Mutational analysis of a nanobody modelled against a plasmid stabilization protein

The target was a plasmid stabilization protein from Methylobacteriaceae, or possibly one domain of it. The site comprised a strand near its N terminus and an adjoining helical surface bearing both hydrophobic and polar side chains.

Target sequence: MNKTLVFTSGAGRAFWKLPAEVQETLNQKLFLYGLTGEGDVKRLVGVNALRLRDGEYRIVFEESATALTIVAVGHRRSIYR

Starting nanobody (VHH) sequence: QWQLVESGGGLVQAGGSLRLSCTASGFAINLYPMGWYRQTAGNEREWVAFILPNGRTVYADSVKGRFTISRDNAKNTVYLQMNSLKPEDTAVYYCAARVLGRGTENLRNVLYWGQGTPVTVSS

This is the structural model for those sequences.
Amino acid sequence: MNKTLVFTSGAGRAFWKLPAEVQETLNQKLFLYGLTGEGDVKRLVGVNALRLRDGEYRIVFEESATALTIVAVGHRRSIYR
Amino acid sequence: QWQLVESGGGLVQAGGSLRLSCTASGFAINLYPMGWYRQTAGNEREWVAFILPNGRTVYADSVKGRFTISRDNAKNTVYLQMNSLKPEDTAVYYCAARVLGRGTENLRNVLYWGQGTPVTVSS
């Protein structure tokens, strides 16, 4: 199923600050996950959220039947602050 | 203005082949995920195949091994080669670009579509 990507305002600002190459790679991986379910994704403990990993970078998102809502994005050392 | 124009649809017998083309204007096709959806009467549009900026291709299970997506960046054109066609492949086929863009408040993906090209596969 083909899911829509939506970023929260903070996640969008953080995404925009990433190097252009990282933005491209993360966008492609999010697209593939929304389309096929493919990706390095794990459910986070204790919350209704998932984490997609791309090298040193992480995306935290919520998943519904029709959408992926990106709530945090950043380098693995800083994203959980 | 961003435009996508599909061509190559038509009537073909089961077992036959068609090649669909989608020519884009206003943007370079290699910058975005480009692909094809199809729609039968009374049903939701379903994705068929995509080619990613890095050249990777992905296919819906129903078409794997029969359909091939490709592109020619110099012509700004995406192709869908459809082989071993079956009556259930009958649909209107739409070219699409998926673009991560600025909405009014939030970053979100936006889907650009062509007008569609009808394909009928008869037995």

All structures and binding outcomes described here were computed, not measured. Residues were numbered sequentially along each chain, with no antibody-specific scheme. Every mutation was in the binder, and each variant was made from and compared with the working design, meaning the best one up to that point.

(1) Compared with the working design, p.Leu52His/p.Glu105Gln produced much looser predicted binding. Binder Leu52, in CDR2, had rested against target Phe31 and Leu32, whereas binder Glu105, in CDR3, had only grazed target Ser9. The variant could not be placed reliably on the target. A polar ring on a hydrophobic patch was the likelier cause, although the two mutations were not separated.

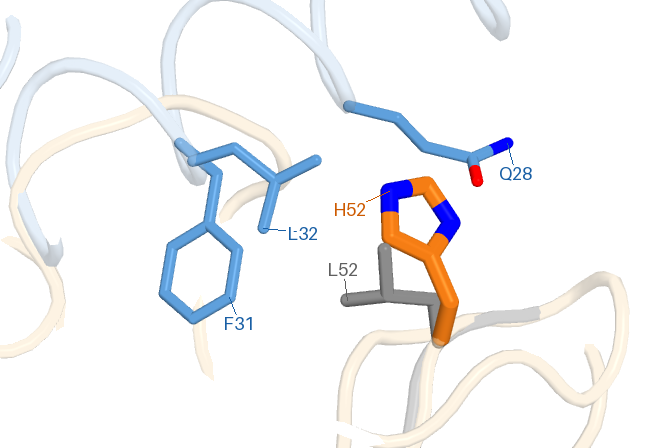
Close-up of p.Leu52His laid onto the earlier design's pose, with the old side chain in gray, the new one in orange and target Gln28, Phe31 and Leu32 in blue. Dashes in these pictures mark polar contacts in a single prediction; only those that persist from model to model count as bonds in the text.

(2) When p.Asn54Gly was introduced, the computed verdict on binding was essentially no change. Binder Asn54, in CDR2, had formed a hydrogen bond with target Gln28, and glycine made no persistent contact. That bond therefore appeared to contribute little, as is common where water can replace a polar partner. The mutation was not adopted.

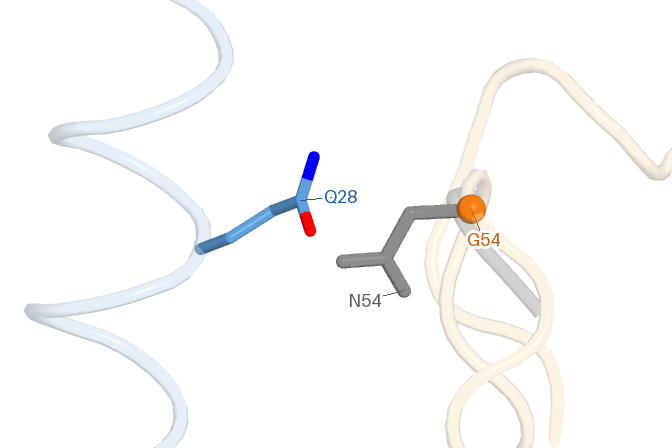
Close-up of p.Asn54Gly with target Gln28.

(3) For p.Asn54Ser, predicted affinity stayed about level with that of the working design. The serine hydroxyl preserved the hydrogen bond to target Gln28. Since keeping and removing this bond gave similar results, the position seemed tolerant of small residues. The binder retained Asn54.

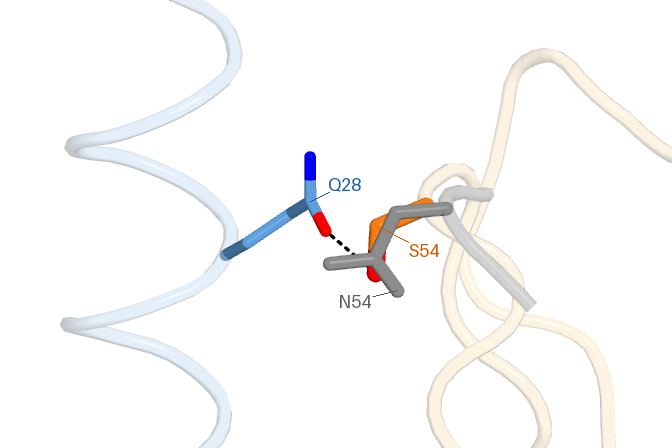
Close-up of p.Asn54Ser with target Gln28.

(4) The p.Leu52Asp mutation was a large setback for modelled binding. Leucine had covered target Phe31 and Leu32, and with aspartate no dependable binding mode emerged. Burying a carboxylate against nonpolar side chains costs it its hydration without supplying a partner, which plausibly explained the loss.

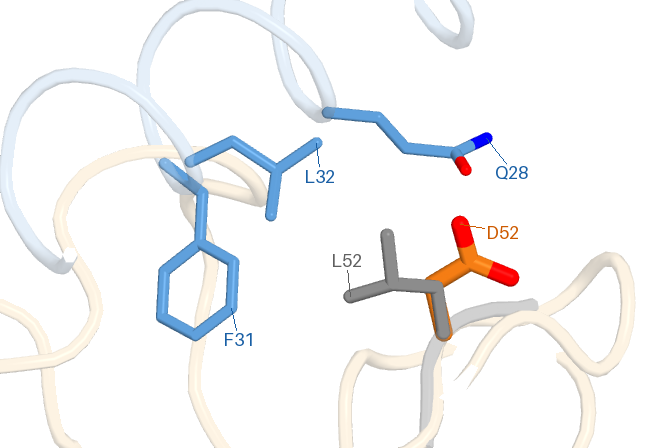
Close-up of p.Leu52Asp laid onto the earlier design's pose, with target Gln28, Phe31 and Leu32.

(5) Predicted binding strength for p.Pro33Leu was far lower than for the working design. Binder Pro33, in CDR1, had lain against target Phe31, and the leucine variant had no well-defined position on the target. Hydrophobicity alone was apparently insufficient here, but the contacts did not reveal why.

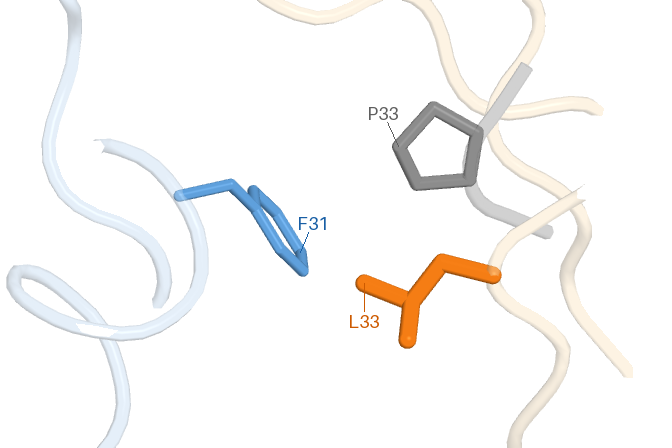
Close-up of p.Pro33Leu with target Phe31.

(6) Variant p.Arg56Lys had an expected affinity similar to that of the working design. Binder Arg56, in CDR2, had formed a salt bridge with target Glu38. Lysine maintained the bridge and also touched target Leu32, suggesting that either cation could serve. The mutation was not carried forward.

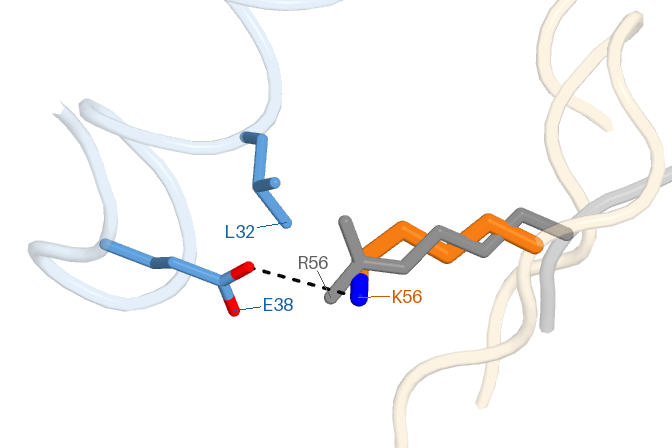
Close-up of p.Arg56Lys with target Leu32 and Glu38.

(7) Relative to the working design, p.Arg108Gln gave looser predicted binding. Binder Arg108, in CDR3, had leaned on Val6 of the target strand, and the placement of the glutamine variant was uncertain. The long aliphatic stem of arginine or its charge may have mattered, but these could not be distinguished.

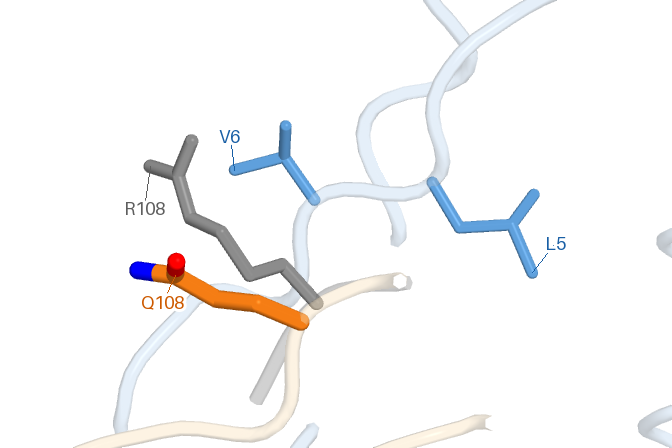
Close-up of p.Arg108Gln with target Leu5 and Val6.

(8) With p.Leu52Ser/p.Arg56Thr, the computed verdict was severe impairment of binding. The original residues had supplied packing against target Phe31 and Leu32 and the salt bridge to target Glu38. Short hydroxyl side chains were unlikely to replace either, and no credible complex was obtained. The result agreed with the other polar replacements of binder Leu52, though each mutation's share was unknown.

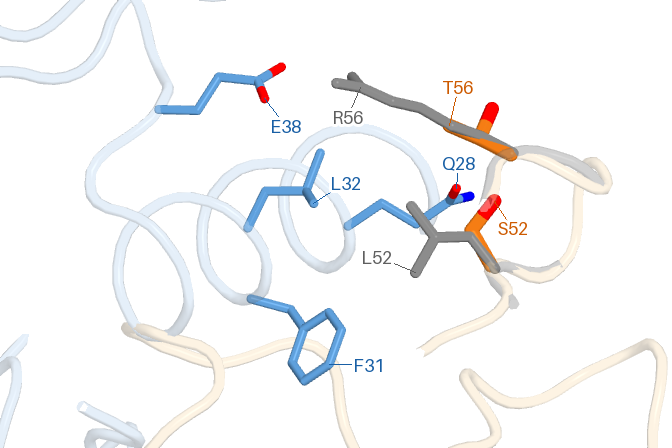
Close-up of p.Leu52Ser/p.Arg56Thr laid onto the earlier design's pose, with target Gln28, Phe31, Leu32 and Glu38.

(9) For p.Arg98Tyr, predicted affinity rose. Binder Arg98, in CDR3, had contacted target Phe31 and formed hydrogen bonds to target Asn2 and the backbone of target Lys3. Tyrosine kept only the Phe31 contact. Binder Tyr37 also ceased packing against target Asn2, and binder Asn54 lost its bond to target Gln28. An aromatic ring presumably suited target Phe31 well enough to outweigh these losses. This variant became the working design.

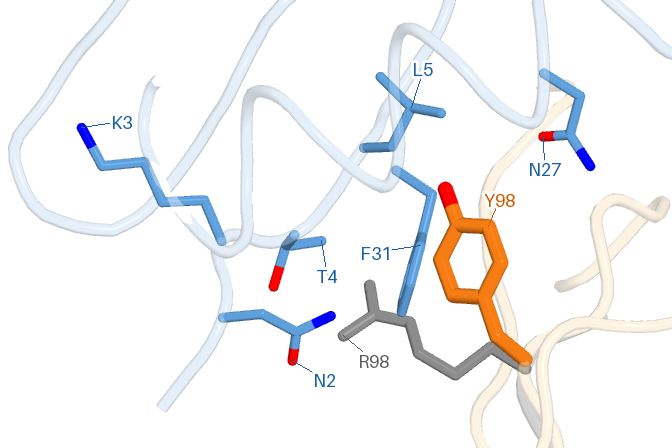
Close-up of p.Arg98Tyr with target Asn2, Lys3, Thr4, Leu5, Asn27 and Phe31.

(10) The p.Pro33Trp mutation amounted to a major setback in predicted binding. In place of the proline contact with target Phe31, no trustworthy arrangement was found. The broad indole may have fitted poorly against the helix, but there were no reliable contacts to confirm this.

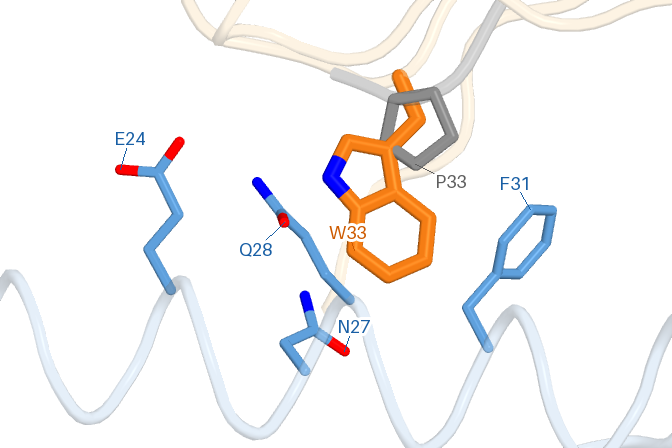
Close-up of p.Pro33Trp with target Glu24, Asn27, Gln28 and Phe31.

(11) Modelled binding for p.Leu100Phe appeared weaker than for the working design. Binder Leu100, in CDR3, had nestled among target Phe7, Phe15 and Asn27. Phenylalanine reached target Leu5 but gave up Phe15, and binder Arg108 lost contact with target Val6. The flat, larger ring seemed to match this surface less well than a branched aliphatic side chain.

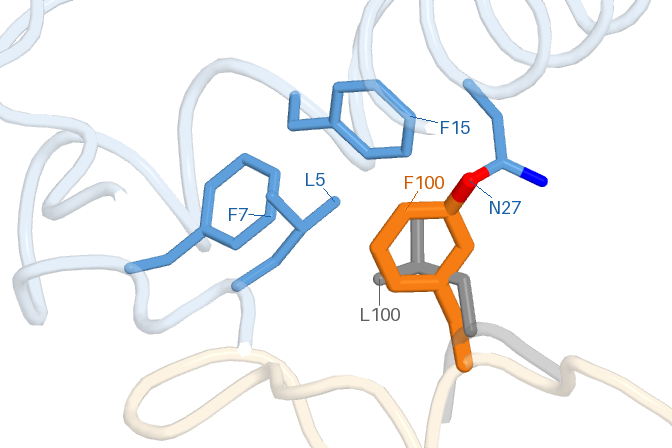
Close-up of p.Leu100Phe with target Leu5, Phe7, Phe15 and Asn27.

(12) Variant p.Phe50Thr/p.Asn109Pro had a far lower expected affinity than the working design. In CDR2, binder Phe50 had pressed against target Phe31 and Leu35, which threonine scarcely reached. In CDR3, binder Asn109 had contacted target Thr4 and Leu5 and hydrogen-bonded to the Leu5 backbone. Proline, which lacks a backbone NH, kept only the packing with Leu5. The binder shifted: its Pro33 met target Gln28, its Leu52 left target Phe31, and its Leu107 lost both the backbone bond to target Phe7 and contact with target Gly12. Reduced hydrophobic cover and disrupted strand pairing could both have contributed.

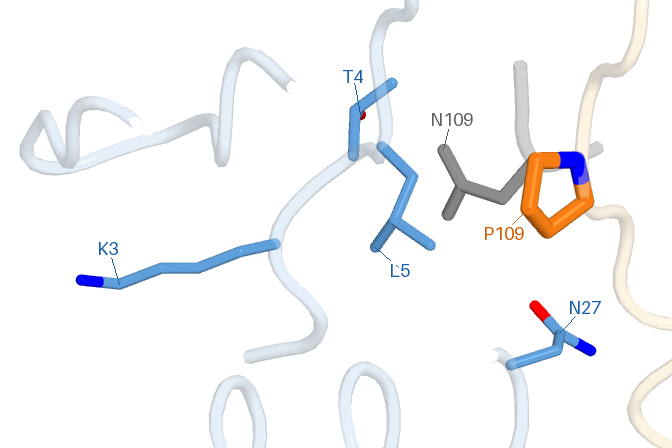
Close-up of p.Asn109Pro with target Lys3, Thr4, Leu5 and Asn27.

(13) Set against the working design, p.Leu107Ile produced looser computed binding. At this CDR3 position, both residues made a backbone hydrogen bond with target Phe7 and lay against target Phe7, Gly12, Phe15 and Trp16. The contacts thus left the decline unexplained, although branching nearer the backbone might have worsened the fit.

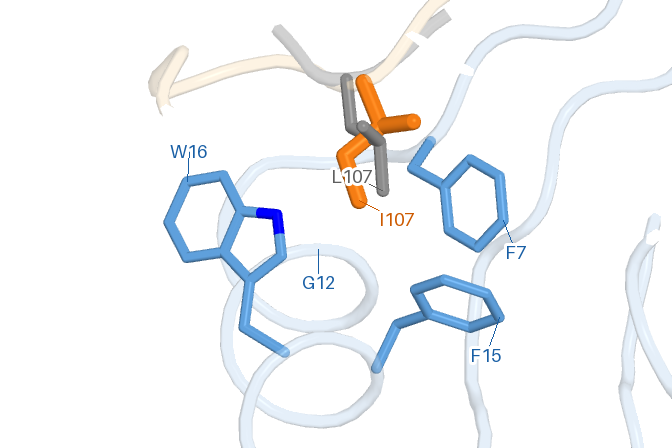
Close-up of p.Leu107Ile with target Phe7, Gly12, Phe15 and Trp16.

(14) Introducing p.Phe50Arg/p.Arg108Lys was predicted to impair binding greatly. Binder Phe50 had covered target Phe31 and Leu35, binder Arg108 had contacted target Val6, and the variant yielded no reliable orientation. Placing a charge on the hydrophobic helix face was the more drastic change, but an effect of the lysine could not be excluded.

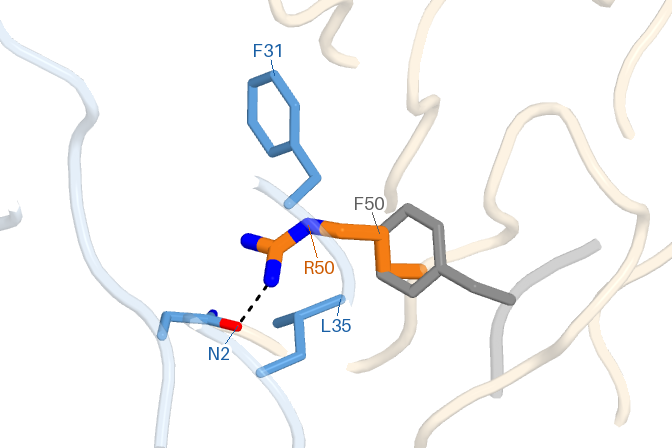
Close-up of p.Phe50Arg with target Asn2, Phe31 and Leu35.

(15) For p.Pro33Tyr/p.Asn109Ser, modelled affinity increased. Where proline had touched only target Phe31, binder Tyr33 also packed against target Gln28 and hydrogen-bonded to its backbone and to target Glu24. Binder Ser109 preserved the interactions with target Leu5 but not the contact with target Thr4. New hydrogen bonds linked binder Trp47 to the target Leu35 backbone and binder Tyr98 to target Asn27. Meanwhile, binder Leu52, Pro53 and Arg56 disengaged from target Phe31, Gln28 and Glu38, respectively. The phenolic hydroxyl might explain why tyrosine fared differently from leucine and tryptophan, but neither mutation was tested alone. Both entered the working design.

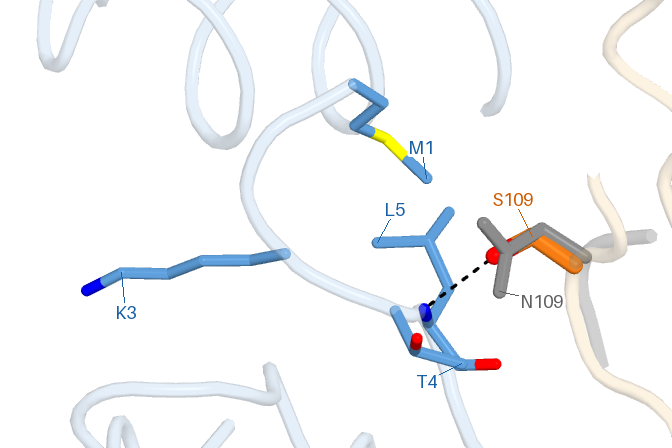
Close-up of p.Asn109Ser with target Met1, Lys3, Thr4 and Leu5.

(16) The p.Tyr33Leu/p.Asn106Thr pair was a setback for predicted binding. Binder Leu33 still touched target Phe31 but lacked the tyrosine's interactions with target Glu24 and Gln28. In CDR3, binder Asn106 had hydrogen-bonded to target Ser9, whereas threonine merely brushed target Val6, Phe7 and Ser9. Neighbouring contacts rearranged: binder Pro53 and Arg56 regained their former partners, while binder Trp47 lost its bond to target Leu35 and binder Phe50 its packing there. Lost hydrogen bonds at either mutated position could have accounted for the decline.

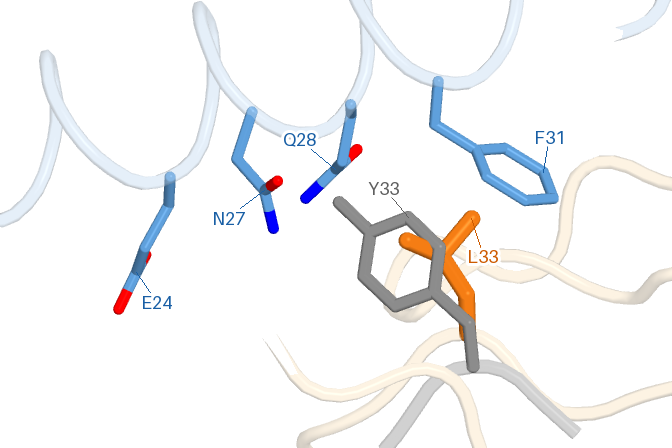
Close-up of p.Tyr33Leu with target Glu24, Asn27, Gln28 and Phe31.

(17) Computed binding strength for p.Pro53Lys was higher than for the working design. Binder Pro53, in CDR2, no longer made a lasting contact, whereas lysine formed a salt bridge with target Glu24. Binder Tyr33 gained packing against target Glu24 and Asn27, and binder Leu52 returned to target Phe31, although binder Trp47 lost its bond to the target Leu35 backbone. A flexible cation probably suited this acidic edge of the site. The mutation was carried forward.

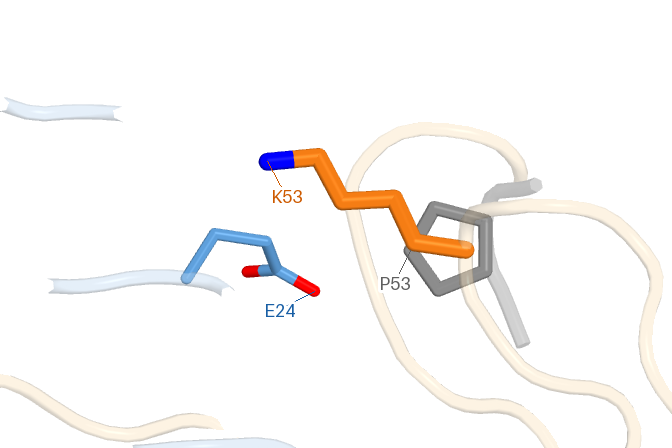
Close-up of p.Pro53Lys with target Glu24.

(18) Variant p.Leu52Ile/p.Tyr98Met had a lower predicted affinity than the working design. Binder Ile52 kept contact with target Gln28 and Phe31 but not Leu32. Binder Met98 kept target Phe31 but lost the tyrosine's packing and hydrogen bond with target Asn27, and binder Leu107 drew away from target Gly12. Both replacements were hydrophobic, so shape or the missing hydroxyl probably mattered, but their effects were not separated. Neither was kept.

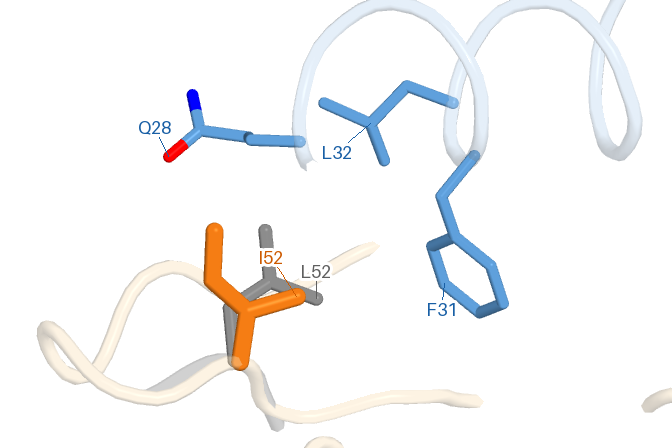
Close-up of p.Leu52Ile with target Gln28, Phe31 and Leu32.

The best design overall was variant 17, which carried p.Pro33Tyr/p.Pro53Lys/p.Arg98Tyr/p.Asn109Ser. It was predicted to bind far better than the starting nanobody, and its interface was modelled with confidence.

Final sequence: QWQLVESGGGLVQAGGSLRLSCTASGFAINLYYMGWYRQTAGNEREWVAFILKNGRTVYADSVKGRFTISRDNAKNTVYLQMNSLKPEDTAVYYCAAYVLGRGTENLRSVLYWGQGTPVTVSS

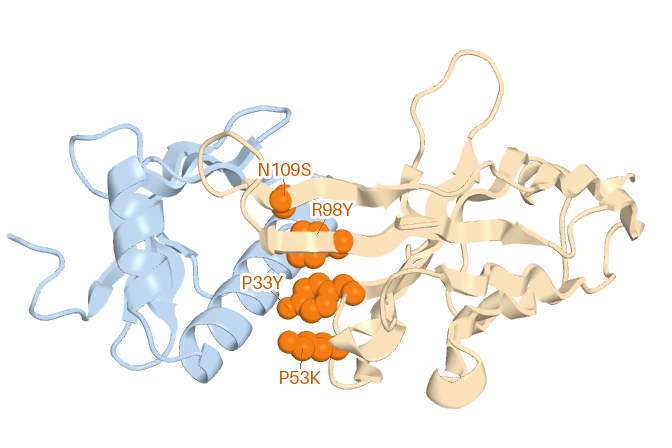
The whole final complex, with the target in pale blue, the binder in pale orange and side chains that differ from the start as orange spheres.

On the helical face, the predictions favored enclosing target Phe31 with binder Tyr33, Phe50, Leu52 and Tyr98, while binder Trp47 and Val58 covered nearby target Leu35 and Leu32. The tyrosines combined ring packing with hydrogen bonds to target Glu24, Asn27 and Gln28, although Tyr33 was introduced only together with binder Ser109. Lysine was favored at binder position 53, opposite target Glu24, whereas positions 54 and 56 tolerated the single substitutions tried.

Along the target strand, the predictions favored a CDR3 that paired its backbone with target Leu5 and Phe7 through binder Ser109 and Leu107. Leucine was preferred at binder positions 100 and 107, beside target Phe7 and Phe15, and arginine at 108. Phenylalanine at 100, isoleucine at 107, glutamine at 108, aspartate at 52, and leucine or tryptophan at 33 each lowered predicted affinity. Other polar or charged residues at binder positions 50 and 52, and proline at 109, also appeared best avoided, though that evidence came only from paired mutations.